# Reshaping a minibinder for pithovirus proliferating cell nuclear antigen

Target sequence: MEPVVSSFPLTHEIKDGTLHISCSSKGRRREELFIELVERAVYIRNKDNKTLLLCFVVSNKYDCATLKLFYREDRLLFTVQPSQRQDYRVLEFED

Starting minibinder, 75 residues: SKEEMYEYIYAIAAALAIGNIKKAKKLLKEFKKKFPKKDAKILEKFFKNPENLQKDFPKAFPEGAPHFLILDGNQ

The predicted pose of the binder on its target:
């Protein structure tokens, strides 16, 4: 299989606050894929030789604990919910 | 090999994107032992300004760009 620029295109959109991520399986069945989440990075690999097909990183605006993976019509679909707001506050001087 | 080199490049970029500087530095040390200095110097620039990674990675490594993305969710 020959690698090509944009050979593994990924699209994403937001529906009701949920981030939906979709990419082609390029004819691979779910059993032929090895997909791992390491912290906030998702690695999609060919299972037999572990060759990386796509890596995407999800920003901290989304909660990776809610990440779900589906296989639909030769596509990989991921969903992830937004994070609760955190680490924003206006700072005030101490006395 | 070129495939192995890009495995390191993606892993370093991912570690930087999530703020895991220790892992990124460890991987960069391994990269320097096996791969060209010119590519290592490019990667070192990402360490100084990791916030520019999404913008700069496609310019630095155009062959790798289709395989590495950072999803922010902002418009």
């Amino acid at each position: 299989m020959e690698p090509v620029v944009s050979s593994f295109p990924l699209t994403h959109e937001i529906k009701d606050g949920t981030l939906h991520i979709s990419c082609s399986s390029k004819g691979r069945r779910r059993e032929e894929l090895f997909i791992e989440l390491v912290e906030r990075a998702v690695y999609i690999r060919n299972k037999d030789n572990k060759t990386l097909l796509l890596c995407f990183v999800v920003s901290n605006k989304y909660d990776c604990a809610t990440l779900k993976l589906f296989y639909r019509e030769d596509r990989l679909l991921f969903t992830v919910q937004p994070s609760q707001r955190q680490d924003y506050r206006v700072l005030e001087f101490e006395d | 090999s070129k495939e192995e080199m890009y495995e390191y490049i993606y892993a370093i970029a991912a570690a930087l994107a999530i703020g895991n500087i220790k892992k990124a530095k460890k991987l960069l040390k391994e990269f320097k032992k096996k791969f060209p200095k010119k590519d290592a110097k490019i990667l070192e620039k990402f360490f100084k300004n990791p916030e520019n990674l999404q913008k700069d990675f496609p310019k630095a490594f155009p062959e790798g760009a289709p395989h590495f993305l950072i999803l922010d969710g902002n418009q």

The site on the target, proliferating cell nuclear antigen from pithoviruses, centres on a largely hydrophobic strand running from L53 to V58. Binder residues 67 to 71 pair with this stretch through backbone hydrogen bonds, while the binder's first helix lies against target R40, R45, L52 and V57.

All structures and binding outcomes here are computed predictions, with no measurements behind them. Each round mutates the current lead, the best design so far.

## A14V

Binder A14, in the first helix, grazes target A41, Y43 and V57. Does A14V bring stronger predicted binding than the starting design?

Yes, and it becomes the current lead. Valine packs against target A41 and V57, probably filling space that alanine leaves open, although binder F68 eases away from target C55.

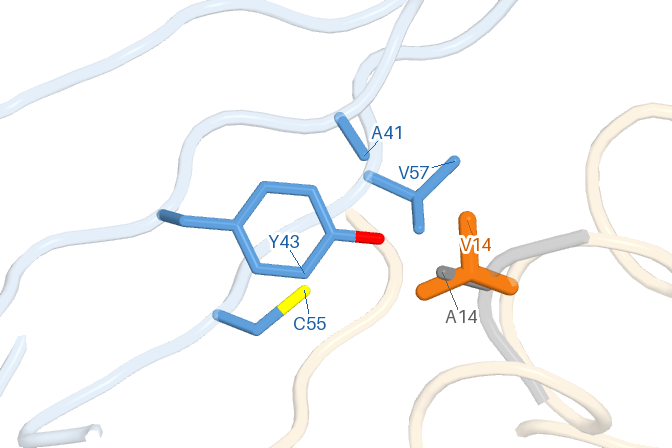
A14V, with the old side chain gray, the new one orange, and target A41, Y43, C55 and V57 blue. Each close-up shows one of several predicted models, with close polar atoms joined by dashes; the discussion ignores those that don't recur across predictions.

## F68I

On the binder's strand, F68 lightly touches target L54, C55 and V57. Is predicted binding lost with F68I?

Yes, it declines. Isoleucine only brushes target C55, and binder V14 shifts from target V57 to Y43. The ring may help seat its neighbours.

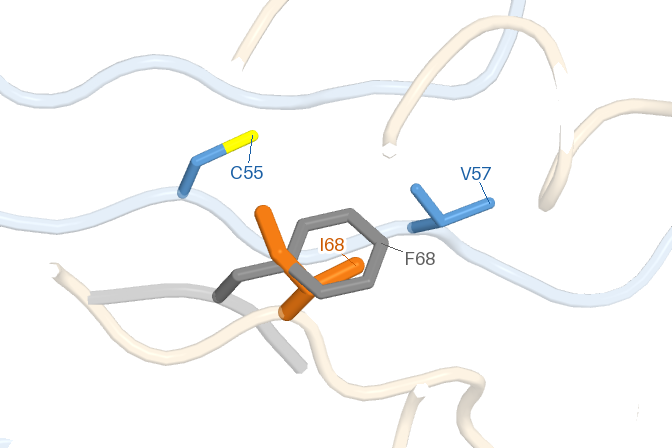
F68I beside target C55 and V57.

## F68L

F68L replaces the same ring beside target L54, C55 and V57. Is a colleague right to expect poorer binding?

Yes, predicted binding is weaker. Leucine packs against target C55, but binder A17 loses its packing with target V57. Both replacements suggest that hydrophobicity alone cannot substitute for phenylalanine's shape.

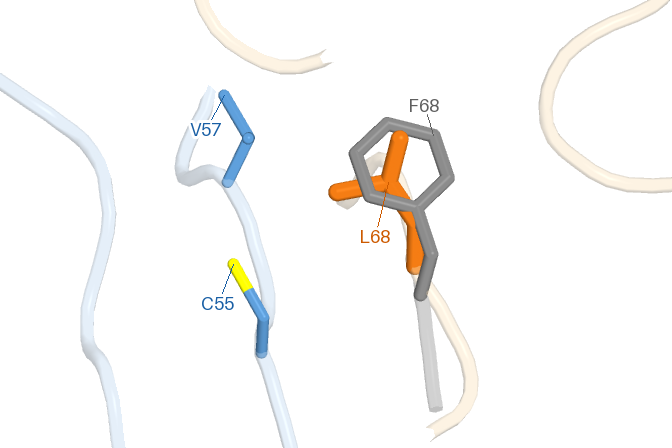
F68L beside target C55 and V57.

## I18L

Binder I18, in the first helix, rests on target E39 and R40, and its backbone hydrogen-bonds to R40. Does I18L strengthen modelled binding?

No, it weakens. Leucine lies against target R40 and V57, without the E39 contact or the hydrogen bond. Isoleucine's branching probably fits better.

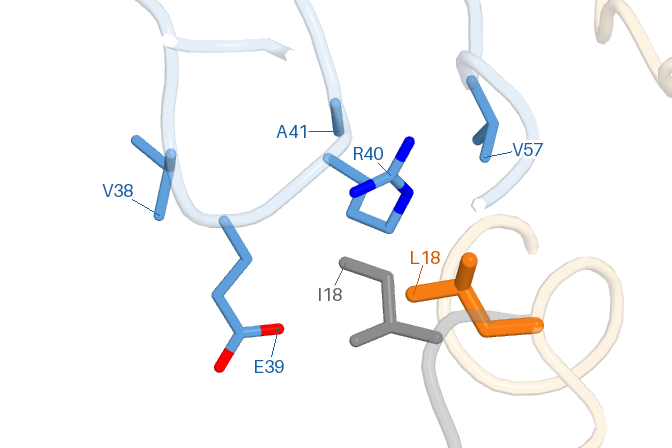
I18L among target V38, E39, R40, A41 and V57.

## Y10M

Y10, in the binder's first helix, leans on target L52. Does Y10M cost any predicted binding?

Yes, a great deal. Methionine reaches both target L52 and C55, so its contacts alone do not explain the drop. A broad, rigid ring may matter here.

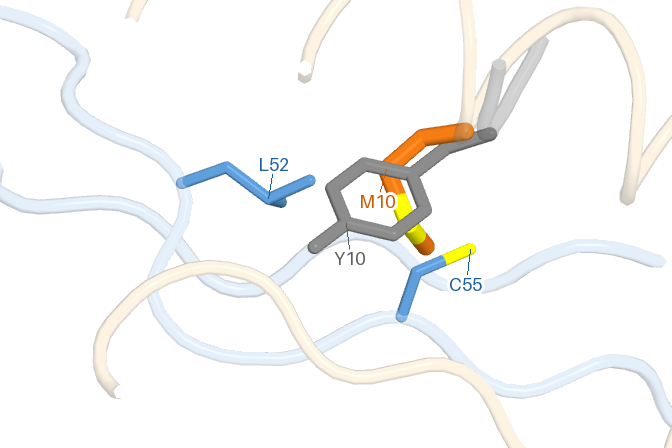
Y10M with target L52 and C55.

## I70R/L71F

On the binder's strand, I70 grazes target V57, while L71 nestles against target L10, I21 and F56 and pairs with the backbone of V57 and S59. Is it true that I70R/L71F is predicted to bind more poorly?

Yes, far more poorly, and no reliable pose emerges. Phenylalanine may crowd the leucine's pocket, or arginine may suit the strand badly, but their effects cannot be separated.

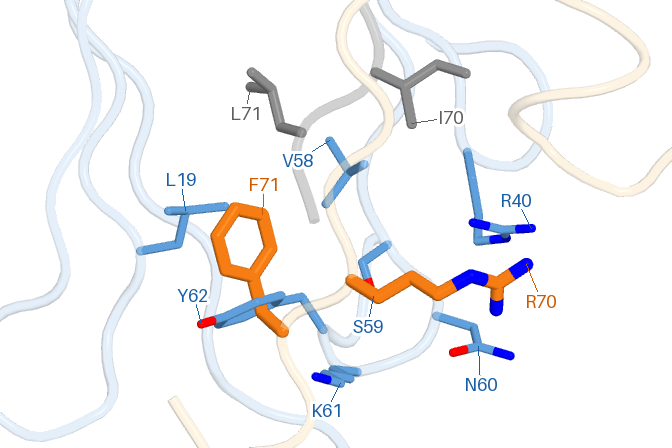
I70R/L71F laid onto the earlier design's pose, with target L19, R40, V58, S59, N60, K61 and Y62.

## H67S

Binder loop residue H67 hydrogen-bonds to the backbone of target L53 and pairs backbone to backbone with C55. Does H67S improve computed binding?

No, it weakens. Serine loses both bonds and only skims target F8 and L54, perhaps being too small to steady the entry to the strand.

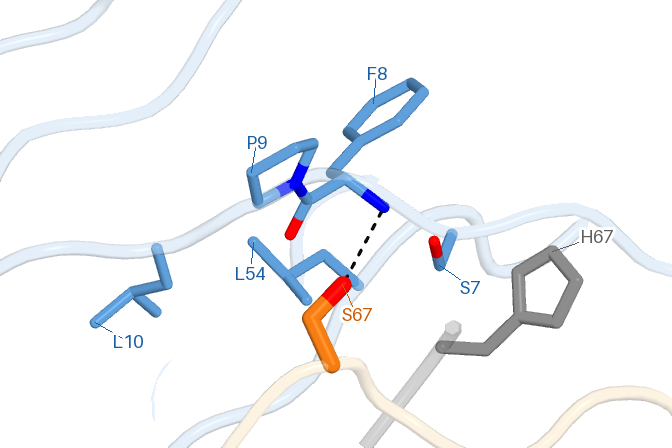
H67S, with the old binder laid onto the new pose, near target S7, F8, P9, L10 and L54.

## I18A

I18A shortens the binder side chain lying on target E39 and R40. Is predicted binding lost?

Yes, it falls. Alanine still meets target R40 but gives up the hydrogen bond and the E39 contact. New packing between binder K23 and target E39 apparently does not compensate.

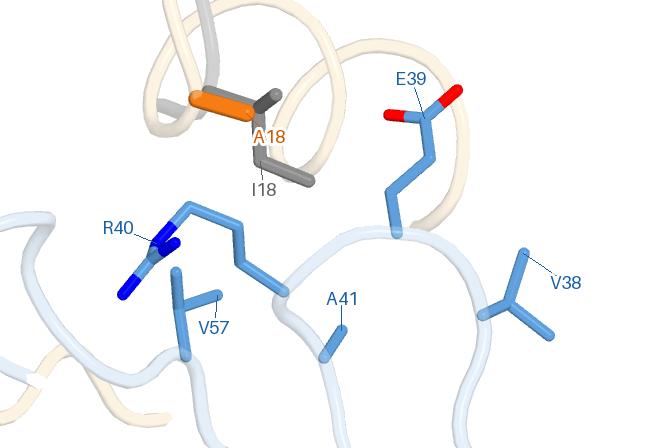
I18A among target V38, E39, R40, A41 and V57.

## K37P

K37, in the binder's third helix, has no lasting contact with the target. Would a colleague be right to expect weaker binding from K37P?

No, predicted binding is stronger, and K37P joins A14V in the current lead. Proline makes no steady contact either, so the interface offers no explanation. It might favor a useful local backbone shape.

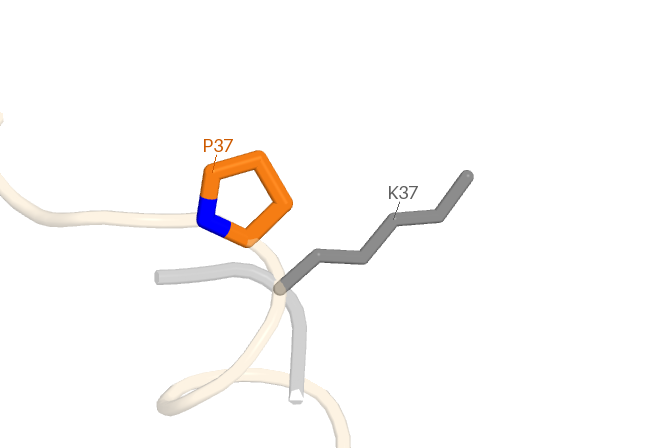
K37P, with no target residue close enough to draw.

## I18K

I18K puts a positive charge where the binder's isoleucine meets target E39 and R40. Does stronger predicted binding result?

No, it is far weaker, and the binder cannot be placed with confidence. Lysine could pair with target E39, but repulsion from R40 and the loss of isoleucine's shape may outweigh that.

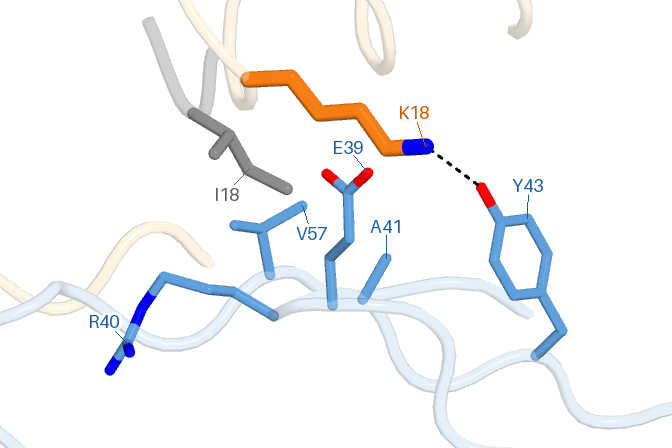
I18K with target E39, R40, A41, Y43 and V57.

## L71Q

Binder L71 sits against target L10, I21 and F56. Does modelled binding suffer with L71Q?

Yes, severely, and the pose becomes uncertain. Burying a polar amide among these hydrophobic side chains is probably costly.

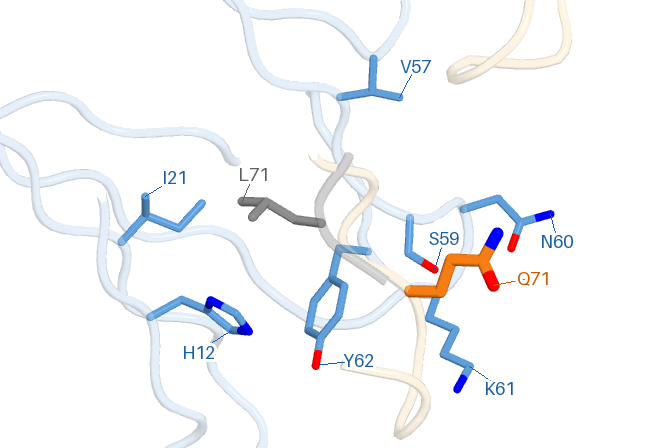
L71Q laid onto the earlier design's pose, with target H12, I21, V57, S59, N60, K61 and Y62.

## I70F/D72P

In the current lead, I70 rests on target V57, and D72, in the following loop, brushes target S59 and K61. Is it true that I70F/D72P binds less well in the predictions?

Yes, it does. Binder P72 gains contact with target H12, but F70 only grazes target V57, and binder I18 loses its hydrogen bond to target R40. The helix may sit less snugly, though neither mutation can be blamed alone.

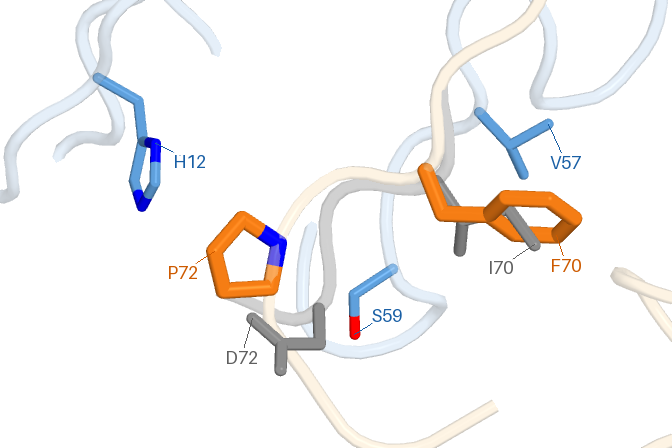
I70F/D72P with target H12, V57 and S59.

## P66E

Binder loop residue P66 lightly touches target L53 and L54. Does P66E tighten predicted binding?

No, it weakens. Glutamate merely skims target F8, L53 and L54. A charge probably suits this nonpolar patch poorly, and the loop may miss proline's rigidity.

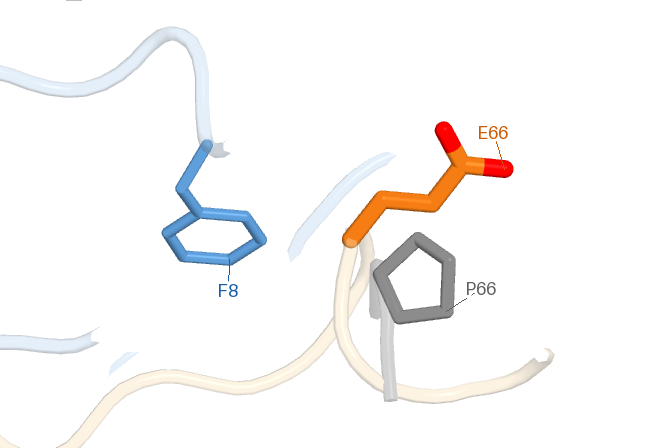
P66E near target F8.

## A11P/H67L

A11, in the binder's first helix, grazes target Y43, while binder H67 hydrogen-bonds to the backbone of target L52, L53 and C55. Is predicted binding lost with A11P/H67L?

No, it rises greatly, and both mutations enter the current lead. P11 still just grazes target Y43, while L67 packs against target L54 and keeps the backbone pairing with C55. Binder Y10 gains contact with target C55, binder P66 meets target L52, and binder K23 forms a salt bridge with target E39, although the hydrogen bond to target R40 goes.

Hydrophobic packing at position 67 is a plausible cause, but proline may also adjust the helix, so the credit belongs to the pair.

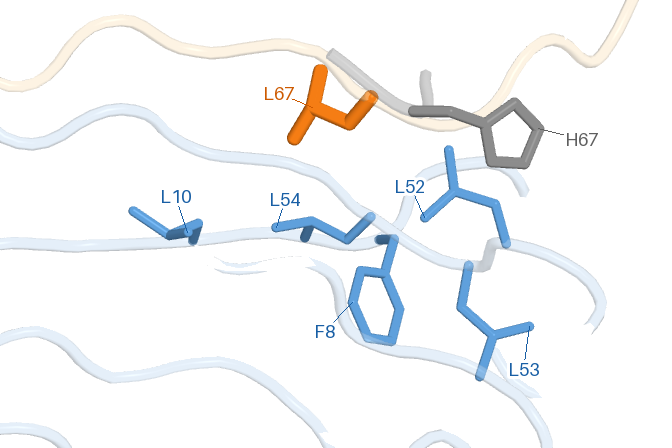
H67L with target F8, L10, L52, L53 and L54.

## Y10Q

Binder Y10 now lies on target L52 and C55. If a colleague expects Y10Q to bind more poorly, do the predictions agree?

Yes, by a wide margin. Glutamine keeps only the L52 contact, and the pose shifts. Binder E7 loses its salt bridge to target R45, and binder V14 leaves target A41 and V57. Together with Y10M, this suggests that tyrosine helps position the helix.

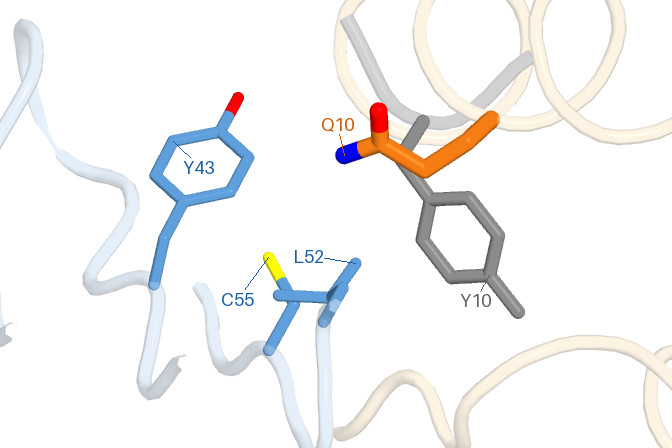
Y10Q with target Y43, L52 and C55.

## A17L

A17, in the binder's first helix, sits against target V57. Does A17L bring stronger computed binding?

No, it weakens. Leucine still meets target V57, but the pose moves, separating binder Y10 from target C55 and binder P66 from target L52 and L53. The larger side chain probably lacks room.

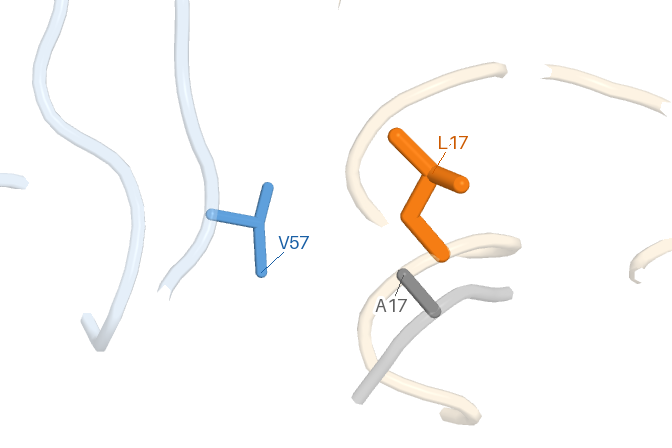
A17L beside target V57.

## What does this target want from a binder?

The best design carries A11P/A14V/K37P/H67L and is predicted to bind far more strongly than the starting design.

Its sequence: SKEEMYEYIYPIAVALAIGNIKKAKKLLKEFKKKFPPKDAKILEKFFKNPENLQKDFPKAFPEGAPLFLILDGNQ

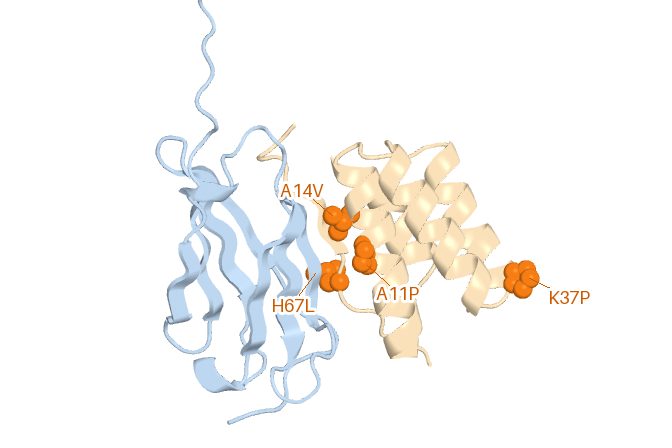
The final complex, with the target pale blue, the binder pale orange, and side chains that differ from the start as orange spheres.

The predictions favor a binder strand that pairs with the backbone of target C55, V57 and S59 and carries well-fitted hydrophobic side chains. Binder L71 sits against target L10, H12, I21 and F56, binder L69 meets target L10, and the F68 ring covers target C55 and V57. Leading into the strand, they favor proline at 66 and leucine at 67, the latter tested only alongside P11.

On the binder's helix, they favor tyrosine at 10, valine at 14, a small alanine at 17 and isoleucine at 18. Salt bridges from binder E7 and K23 to target R45 and E39 flank this packing, though neither is tested directly. Away from the interface, proline is preferred to lysine at 37.

The predictions argue against polar or charged replacements at binder positions 10, 18, 66 and 71, serine at 67, and extra bulk at 17. Even hydrophobic swaps fare worse at 10, 18 and 68, so side-chain shape appears to matter along with hydrophobicity.